The target is the NADPH-dependent F420 reductase from Streptomyces.

Target sequence: MHAATAVGAAAAGEFAVVAVPLKVVNDMPVQQLAGKIVLDTNNYMIWRDGNIPAIDSGEETVHELRQEHLPRSNVVKAFTHIQAPRITMAGRVAGTPGRLALSASSDFPEAVELVTRLYDQFGFDTVDNSPLSESWRSGPGQPAWNAHEHQSRDELIANFAKARRTA

Starting minibinder sequence: SFIFAFLAEVYDPDDDDDYYRLIEVDPDGRIVSLMVEDEDTFKLISSDRFDPDENDLFSAFKKAIEKYKIDLN

Structure prediction before any mutation:
């Protein structure tokens, strides 16, 4: 499998949001997502999703595996530590003291750039936690995830420094 | 203008089963196509078979698109 190229560096205004678990791998619309930046919002939880040996061993991260599933897309981990109703309620204008922050992780800088613009328009600052191999820092059980969206940019950075890989 | 896609898991009460939907949405938050996975092929189905309340994230994104009139340029 190959990471998607920047050829589809998505026509400017096109992206996809994926909100399905990793077990969907055989049913993914790979062709319909090709050439798009794909926001993967999924969290992996063993008690819900079962065991995935490559992830459980630490051999790769959840979102690296998603990128392998979507080789013609530019995957970015996004919106993984915010409660859905808060997306329209918790944002503040840029420059507001204590503005809340969300993380983005990708192997593709243009995907992080898109998410950064989306986060800003929704009222959030961004902390870039790339590449995808580092995306475990925002996973379930880590300090950043446990804080959900209730953290400023500086607090989110500090929470990433506290993160410890459990596998 | 633009179209974005949203891949979501949606419960279908008529079949008492979960389905994966590929939903294309315009910048005003309107659903412009709705497809369901069937044997590695997505087929268009009626939009009134999709209940956005069964996927909180989709509902939140649709509301945010409408509220903020997002600018992808």
């Amino acid at each position: 499998m190959h990471a998607a190229t920047a050829v589809g560096a998505a026509a400017a205004g096109e992206f996809a949001v994926v909100a399905v678990p990793l077990k969907v791998v055989n049913d993914m619309p790979v062709q319909q997502l090709a050439g798009k930046i794909v926001l993967d919002t999924n969290n992996y939880m063993i008690w819900r999703d079962g065991n995935i040996p490559a992830i459980d061993s630490g051999e790769e991260t959840v979102h690296e595996l998603r990128q392998e599933h979507l080789p013609r897309s530019n995957v970015v981990k996004a919106f993984t530590h915010i409660q859905a109703p808060r997306i329209t309620m918790a944002g503040r204008v840029a420059g507001t003291p204590g503005r809340l922050a969300l993380s983005a992780s990708s192997d593709f800088p243009e995907a992080v750039e898109l998410v950064t613009r989306l986060y800003d328009q929704f009222g959030f600052d961004t902390v870039d936690n790339s590449p995808l191999s580092e995306s475990w820092r925002s996973g379930p059980g880590q300090p950043a995830w446990n804080a959900h969206e209730h953290q400023s940019r500086d607090e989110l950075i500090a929470n990433f420094a506290k993160a410890r890989r459990t596998a | 203008s633009f179209i974005f896609a949203f891949l979501a898991e949606v419960y279908d009460p008529d079949d008492d089963d979960d389905y994966y939907r590929l939903i294309e949405v315009d910048p005003d938050g309107r659903i412009v196509s709705l497809m369901v996975e069937d044997e590695d092929t997505f087929k268009l189905i009626s939009s009134d078979r999709f209940d956005p309340d069964e996927n909180d994230l989709f509902s939140a994104f649709k509301k945010a698109i409408e509220k903020y009139k997002i600018d992808l340029n």

Every structure and every verdict on binding here is predicted, not measured.

## Variant 1: Phe4Glu and Ala60Ile

Phe4, in the binder's first strand, packs on target Phe15, while Ala60, in its helix, sits against target Ala84 and Ile87. Changing both gives a variant that underperforms by a wide margin in silico, with no reliable placement on the target. A charge at a hydrophobic contact or extra bulk in a snug spot could each be responsible.

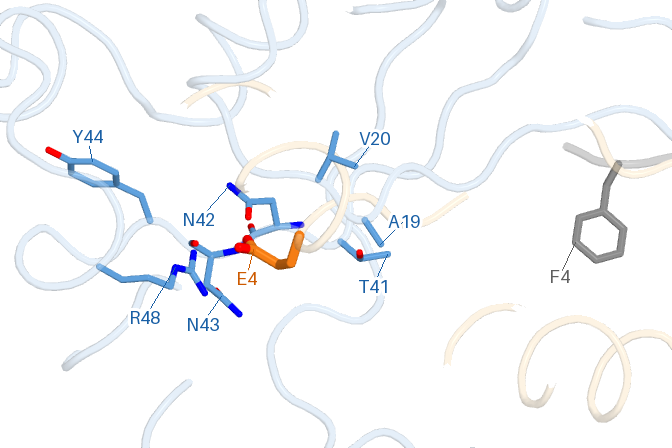
Phe4Glu, laid onto the parent's pose, with target Ala19, Val20 and Tyr44 among the residues drawn; old side chains are gray, new ones orange and target residues blue. In every panel, a dashed line is a polar contact in that particular model; the description keeps to bonds found in a majority of the models.

## Variant 2: Phe6Tyr and Leu72Phe

Binder Phe6 lies on target Val17 and Ala19. Leu72, in the binder's tail, touches target Phe15 and hydrogen-bonds through its backbone to Arg117. The pair underperforms the parent sequence, and the predicted pose becomes uncertain. Either the added hydroxyl or the larger tail residue may fit poorly.

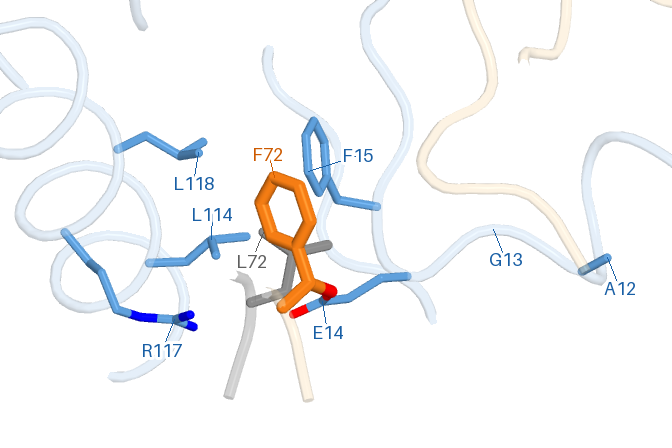
Leu72Phe with target Phe15, Leu114, Arg117 and Leu118.

## Variant 3: Glu39Arg

Glu39 is a binder loop residue with no steady target contact. With its charge reversed, the design underperforms in silico. No dependable pose emerges, and the contacts offer no explanation.

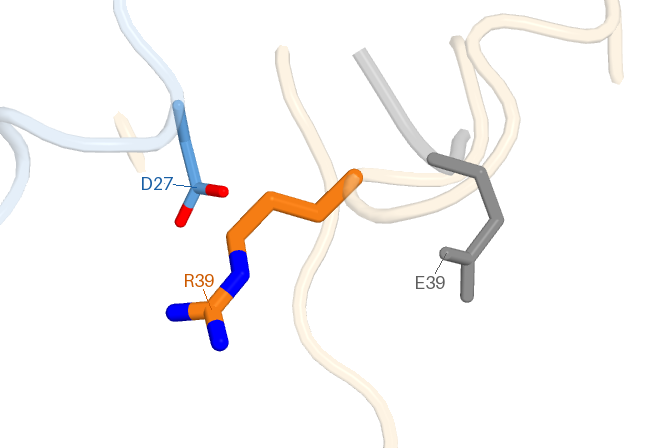
Glu39Arg, laid onto the parent's pose, with target Asp27.

## Variant 4: Phe42Lys

From a binder loop, Phe42 rests on target Pro29. Lysine here underperforms the parent sequence and leaves the binder without a convincing placement. Losing the contact between the aromatic ring and the proline may be the cost in this setting.

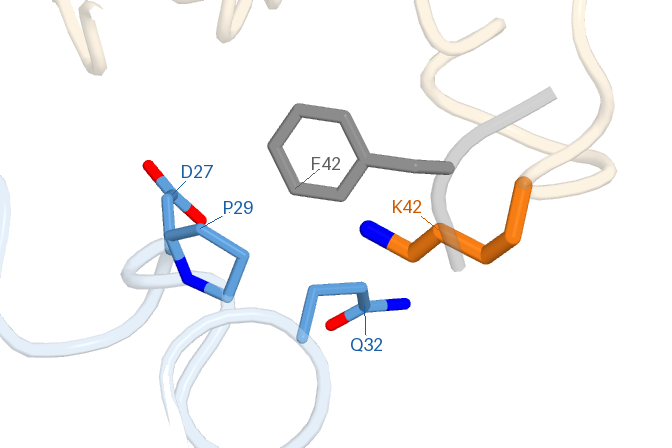
Phe42Lys, laid onto the parent's pose, with target Asp27, Pro29 and Gln32.

## Variant 5: Phe61Gln

Phe61 reaches from the binder's helix into a hydrophobic cluster formed by target Val17, Phe79 and Phe122. The glutamine variant underperforms, and its docking is unresolved. A polar amide is probably a poor substitute for a ring among side chains that offer it no hydrogen bonds.

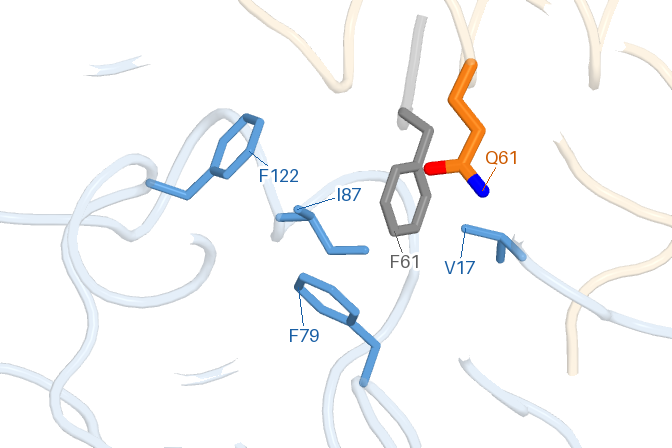
Phe61Gln with target Val17, Phe79, Ile87 and Phe122.

## Variant 6: Phe61Leu

This change keeps binder position 61 hydrophobic but removes the ring that meets target Val17, Phe79 and Phe122. In silico it too underperforms, again without a trustworthy pose. Taken with the glutamine result, this suggests that the site wants phenylalanine's size and flat shape as well as its hydrophobicity.

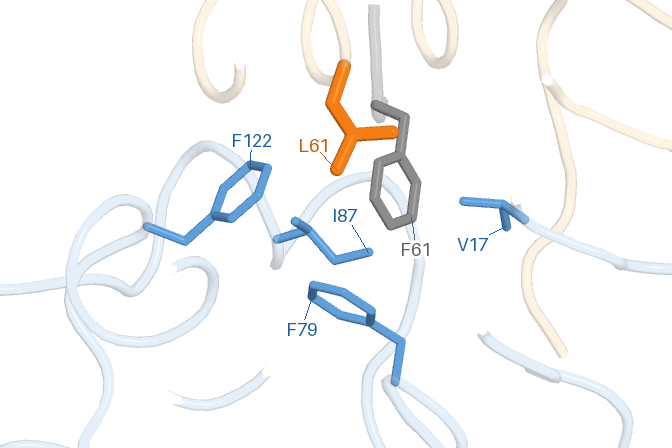
Phe61Leu with target Val17, Phe79, Ile87 and Phe122.

## Variant 7: Phe6Trp, Ala64Phe and Asn73Phe

In the binder, Phe6 covers target Val17 and Ala19, helical Ala64 touches Phe122, and terminal Asn73 only grazes Arg117. The triple change underperforms the parent sequence and cannot be docked with confidence. All three side chains grow, so crowding is plausible, though no single change can be blamed.

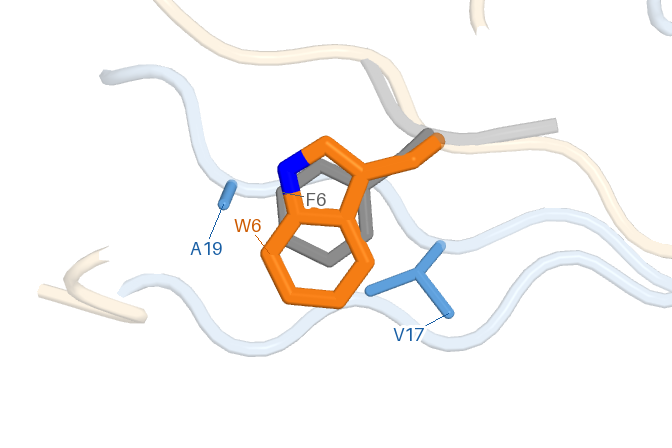
Phe6Trp with target Val17 and Ala19.

## Variant 8: Tyr68Val

Tyr68, in the loop after the binder's helix, leans on target Phe122. Valine performs about level with the parent sequence and is not carried forward. The pose shifts, and Val68 packs on both Gln121 and Phe122, so a smaller hydrophobic group apparently serves as well here.

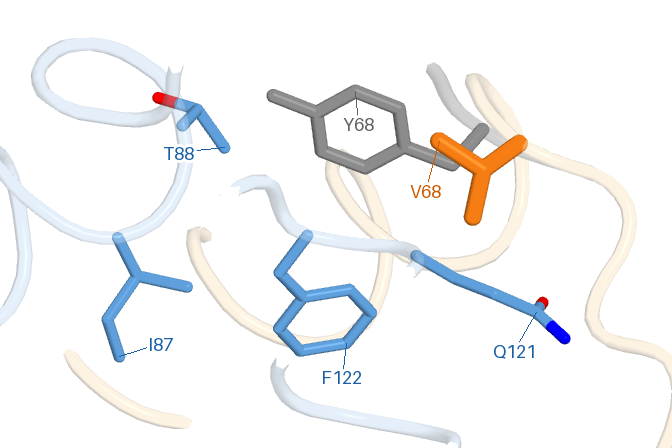
Tyr68Val with target Ile87, Thr88, Gln121 and Phe122.

## Variant 9: Phe4Lys

Binder Phe4, the neighbor of target Phe15, now changes on its own. The result underperforms in silico, with no settled pose. Both variants with a charge at this position fare poorly, which points to the value of hydrophobic packing between the adjacent strands.

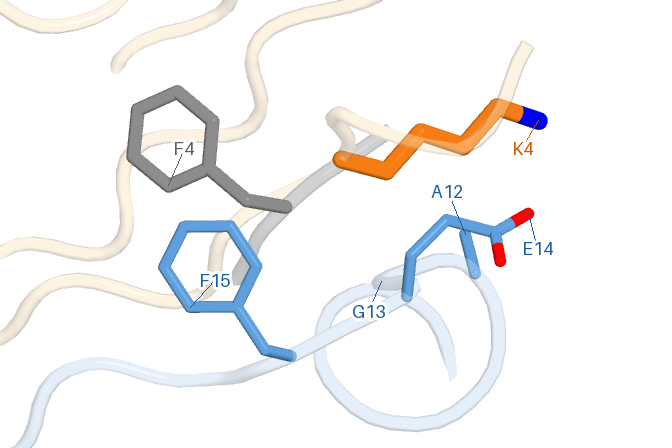
Phe4Lys with target Ala12, Gly13, Glu14 and Phe15.

## Variant 10: Ala64Gln

Ala64 offers only a methyl group from the binder's helix to target Phe122. Glutamine outperforms it in silico, and this variant becomes the parent sequence.

In a shifted pose, Gln64 keeps Phe122 and also reaches target Thr88, as does binder Lys63. Binder Lys67 loses its hydrogen bond to the Thr88 backbone, and Ile70 slips off Gln121 and Phe122. A long side chain with a polar tip probably suits this boundary between an aromatic ring and a threonine.

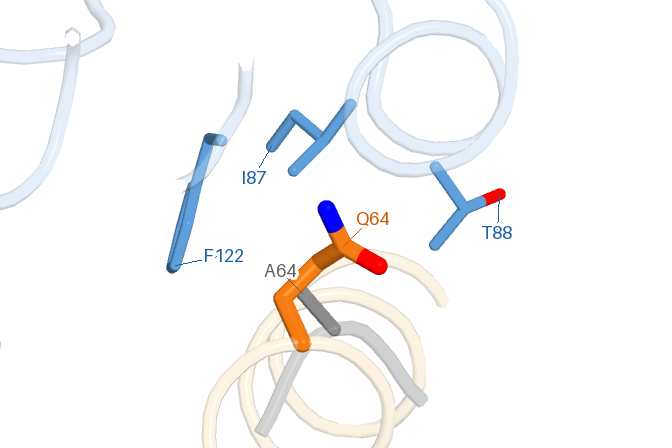
Ala64Gln with target Ile87, Thr88 and Phe122.

## Variant 11: Glu37Leu

Glu37 lies in a binder loop and makes no consistent contact with the target. Leucine underperforms heavily, and confidence in the pose is lost. The contacts do not account for this, although an exposed loop may simply prefer a polar residue.

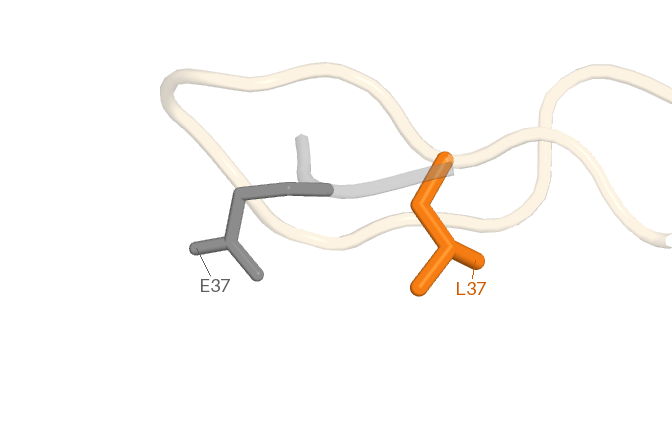
Glu37Leu, laid onto the parent's pose, with no target residue close enough to draw.

## Variant 12: Leu57Ile

Leu57, in the binder's helix, packs against target Thr41 and Ala84. Its isomer underperforms in silico and yields no reliable complex. Isoleucine branches closer to the backbone, which may spoil the fit or sit less comfortably in the helix.

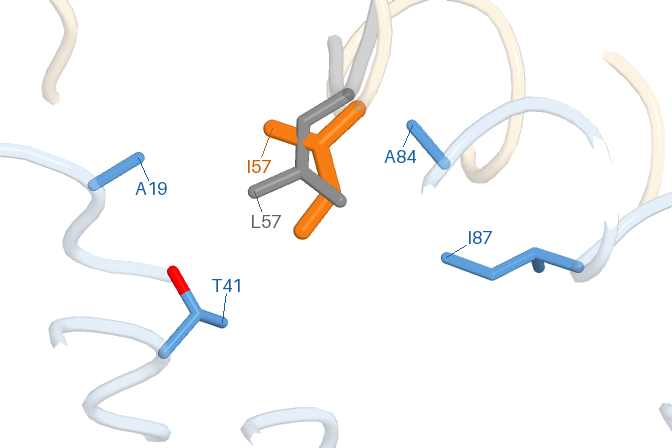
Leu57Ile with target Ala19, Thr41, Ala84 and Ile87.

## Variant 13: Phe2Leu

Just ahead of the binder's first strand, Phe2 lies against target Glu14. The leucine variant outperforms the parent sequence and replaces it.

Leu2 still packs on Glu14. The pose shifts, bringing binder Glu37 against target Asp27 and drawing binder Phe42 away from Gln32. A large ring seems unnecessary beside this glutamate, and a smaller side chain may let the strand settle more easily.

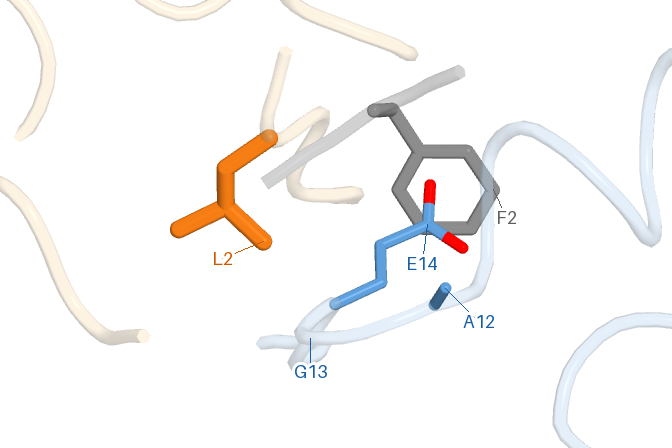
Phe2Leu with target Ala12, Gly13 and Glu14, the old binder laid onto the new pose.

## Variant 14: Ala5Lys

Binder Ala5 pairs its backbone with target Phe15 and Val17, joining the two proteins strand to strand, and its methyl touches Ala16. With lysine, the design underperforms severely in silico. No credible pose remains, most likely because a long, charged side chain cannot fit where the backbones must approach so closely.

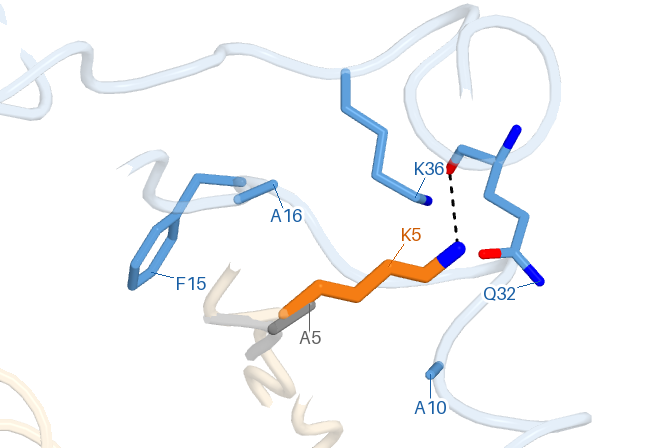
Ala5Lys with target Phe15, Ala16, Gln32 and Lys36.

## Variant 15: Ser33Gly, Ser47Pro and Ile65Val

These changes fall in the binder's third strand, a loop and the helix, respectively, and none of the old residues steadily touches the target. Together they outperform the parent sequence, so all three are carried forward.

The new residues also stay off the target. Elsewhere, binder Asp56 gains packing on target Ala84 and Asp71 a backbone hydrogen bond to Gln121, while Ala5 loses its contact with Ala16. The benefit may come through the binder's own fold, but it cannot be assigned to one change.

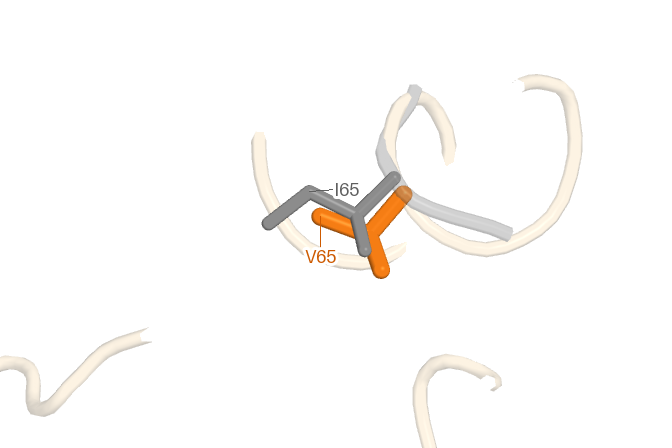
Ile65Val, with no target residue close enough to draw.

## Variant 16: Tyr68His, Ile70Thr and Asp71Gln

In the binder's tail, Tyr68 now only brushes target Gln121. Ile70 is back on Gln121 and Phe122 and also packs on Leu118, and Asp71 bonds through its backbone to Gln121. This combination underperforms by a long way in silico.

His68 and Gln71 keep their predecessors' contacts, but Thr70 has no steady partner, and binder Ile3 loses its backbone pairing with target Phe15. The lost hydrophobic packing at position 70 is the likeliest cause, though no variant isolates it.

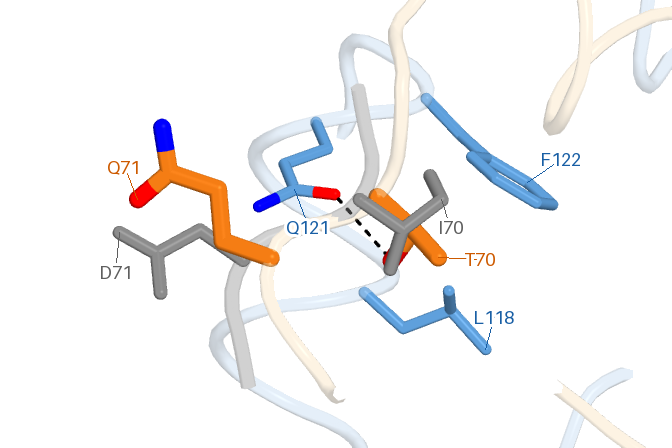
Ile70Thr and Asp71Gln with target Leu118, Gln121 and Phe122.

## Variant 17: Glu37Phe and Gln64Leu

Binder Glu37 now sits against target Asp27, putting like charges close together, and Gln64 spans Thr88 and Phe122. Making both hydrophobic produces a variant that greatly underperforms and has no well-defined pose. The earlier Glu37Leu result makes position 37 a suspect, but losing the amide at 64 may also contribute.

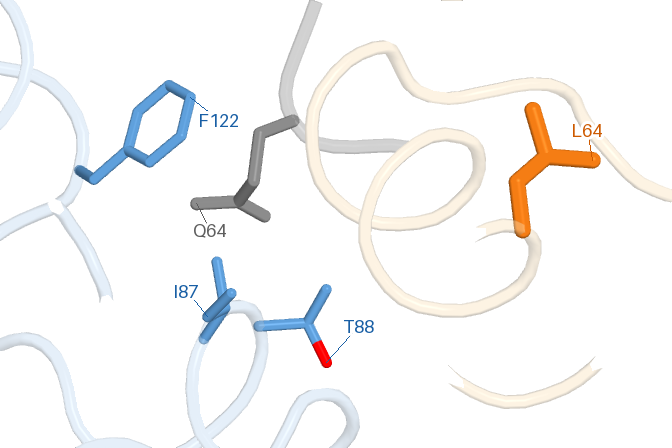
Gln64Leu, laid onto the parent's pose, with target Ile87, Thr88 and Phe122.

## Variant 18: Leu2Val and Phe42Lys

Binder Leu2 contacts target Glu14, and Phe42 still rests on Pro29. In silico the double change outperforms the parent sequence, and both changes are kept.

Val2 stays on Glu14, while Lys42 makes no steady contact. Binder Leu22 gains target Leu33, and Glu37 no longer holds its charge close to Asp27, though Phe6 loses its packing and Leu7 its backbone bond with Ala19. Phe42Lys alone underperformed in the starting design, so either Val2 outweighs its cost or the intervening changes have made the ring dispensable.

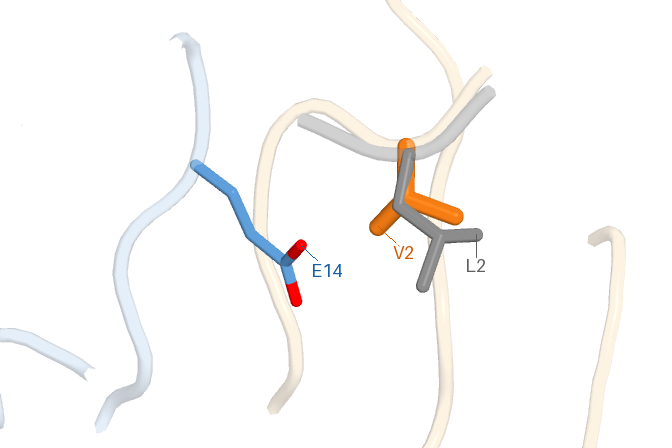
Leu2Val with target Glu14.

## What the target wants

Variant 18 is the best design overall. It far outperforms the start in silico and has a confidently predicted interface, carrying Phe2Val, Ser33Gly, Phe42Lys, Ser47Pro, Ala64Gln and Ile65Val.

Final sequence: SVIFAFLAEVYDPDDDDDYYRLIEVDPDGRIVGLMVEDEDTKKLISPDRFDPDENDLFSAFKKQVEKYKIDLN

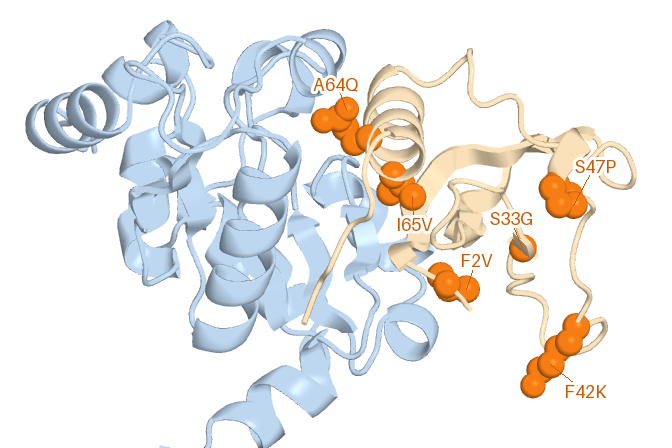
The final complex, with the target pale blue, the binder pale orange and side chains that differ from the start as orange spheres.

The predictions favor a binder strand that pairs with target Phe15 and Val17 through the backbones of residues 3, 5 and 7. It does best with a modest aliphatic residue at 2, a small one at 5 and phenylalanine at 4. Phe6 covers target Val17, while binder Leu7, Tyr20 and Leu22 extend the packing across the target's surface from Val18 to Leu33.

On the binder's helix, the models prefer Phe61 in the cluster of target Phe15, Val17, Phe79 and Phe122, and Leu57 against Thr41 and Ala84. Ala60 sits on Ile87, and Gln64 packs on Thr88 and Phe122 while hydrogen-bonding to the Ile87 backbone in the final model. In the tail, hydrophobic Ile70 and Leu72 appear worth keeping, alongside backbone bonds to target Gln121 and Arg117, whereas position 68 tolerates valine.

The predictions argue against charges at binder positions 4 and 5, leucine or glutamine at 61, and isoleucine at 57. They also disfavor hydrophobic residues at 37 and arginine at 39, so a loop position is not free to vary just because it makes little contact with the target.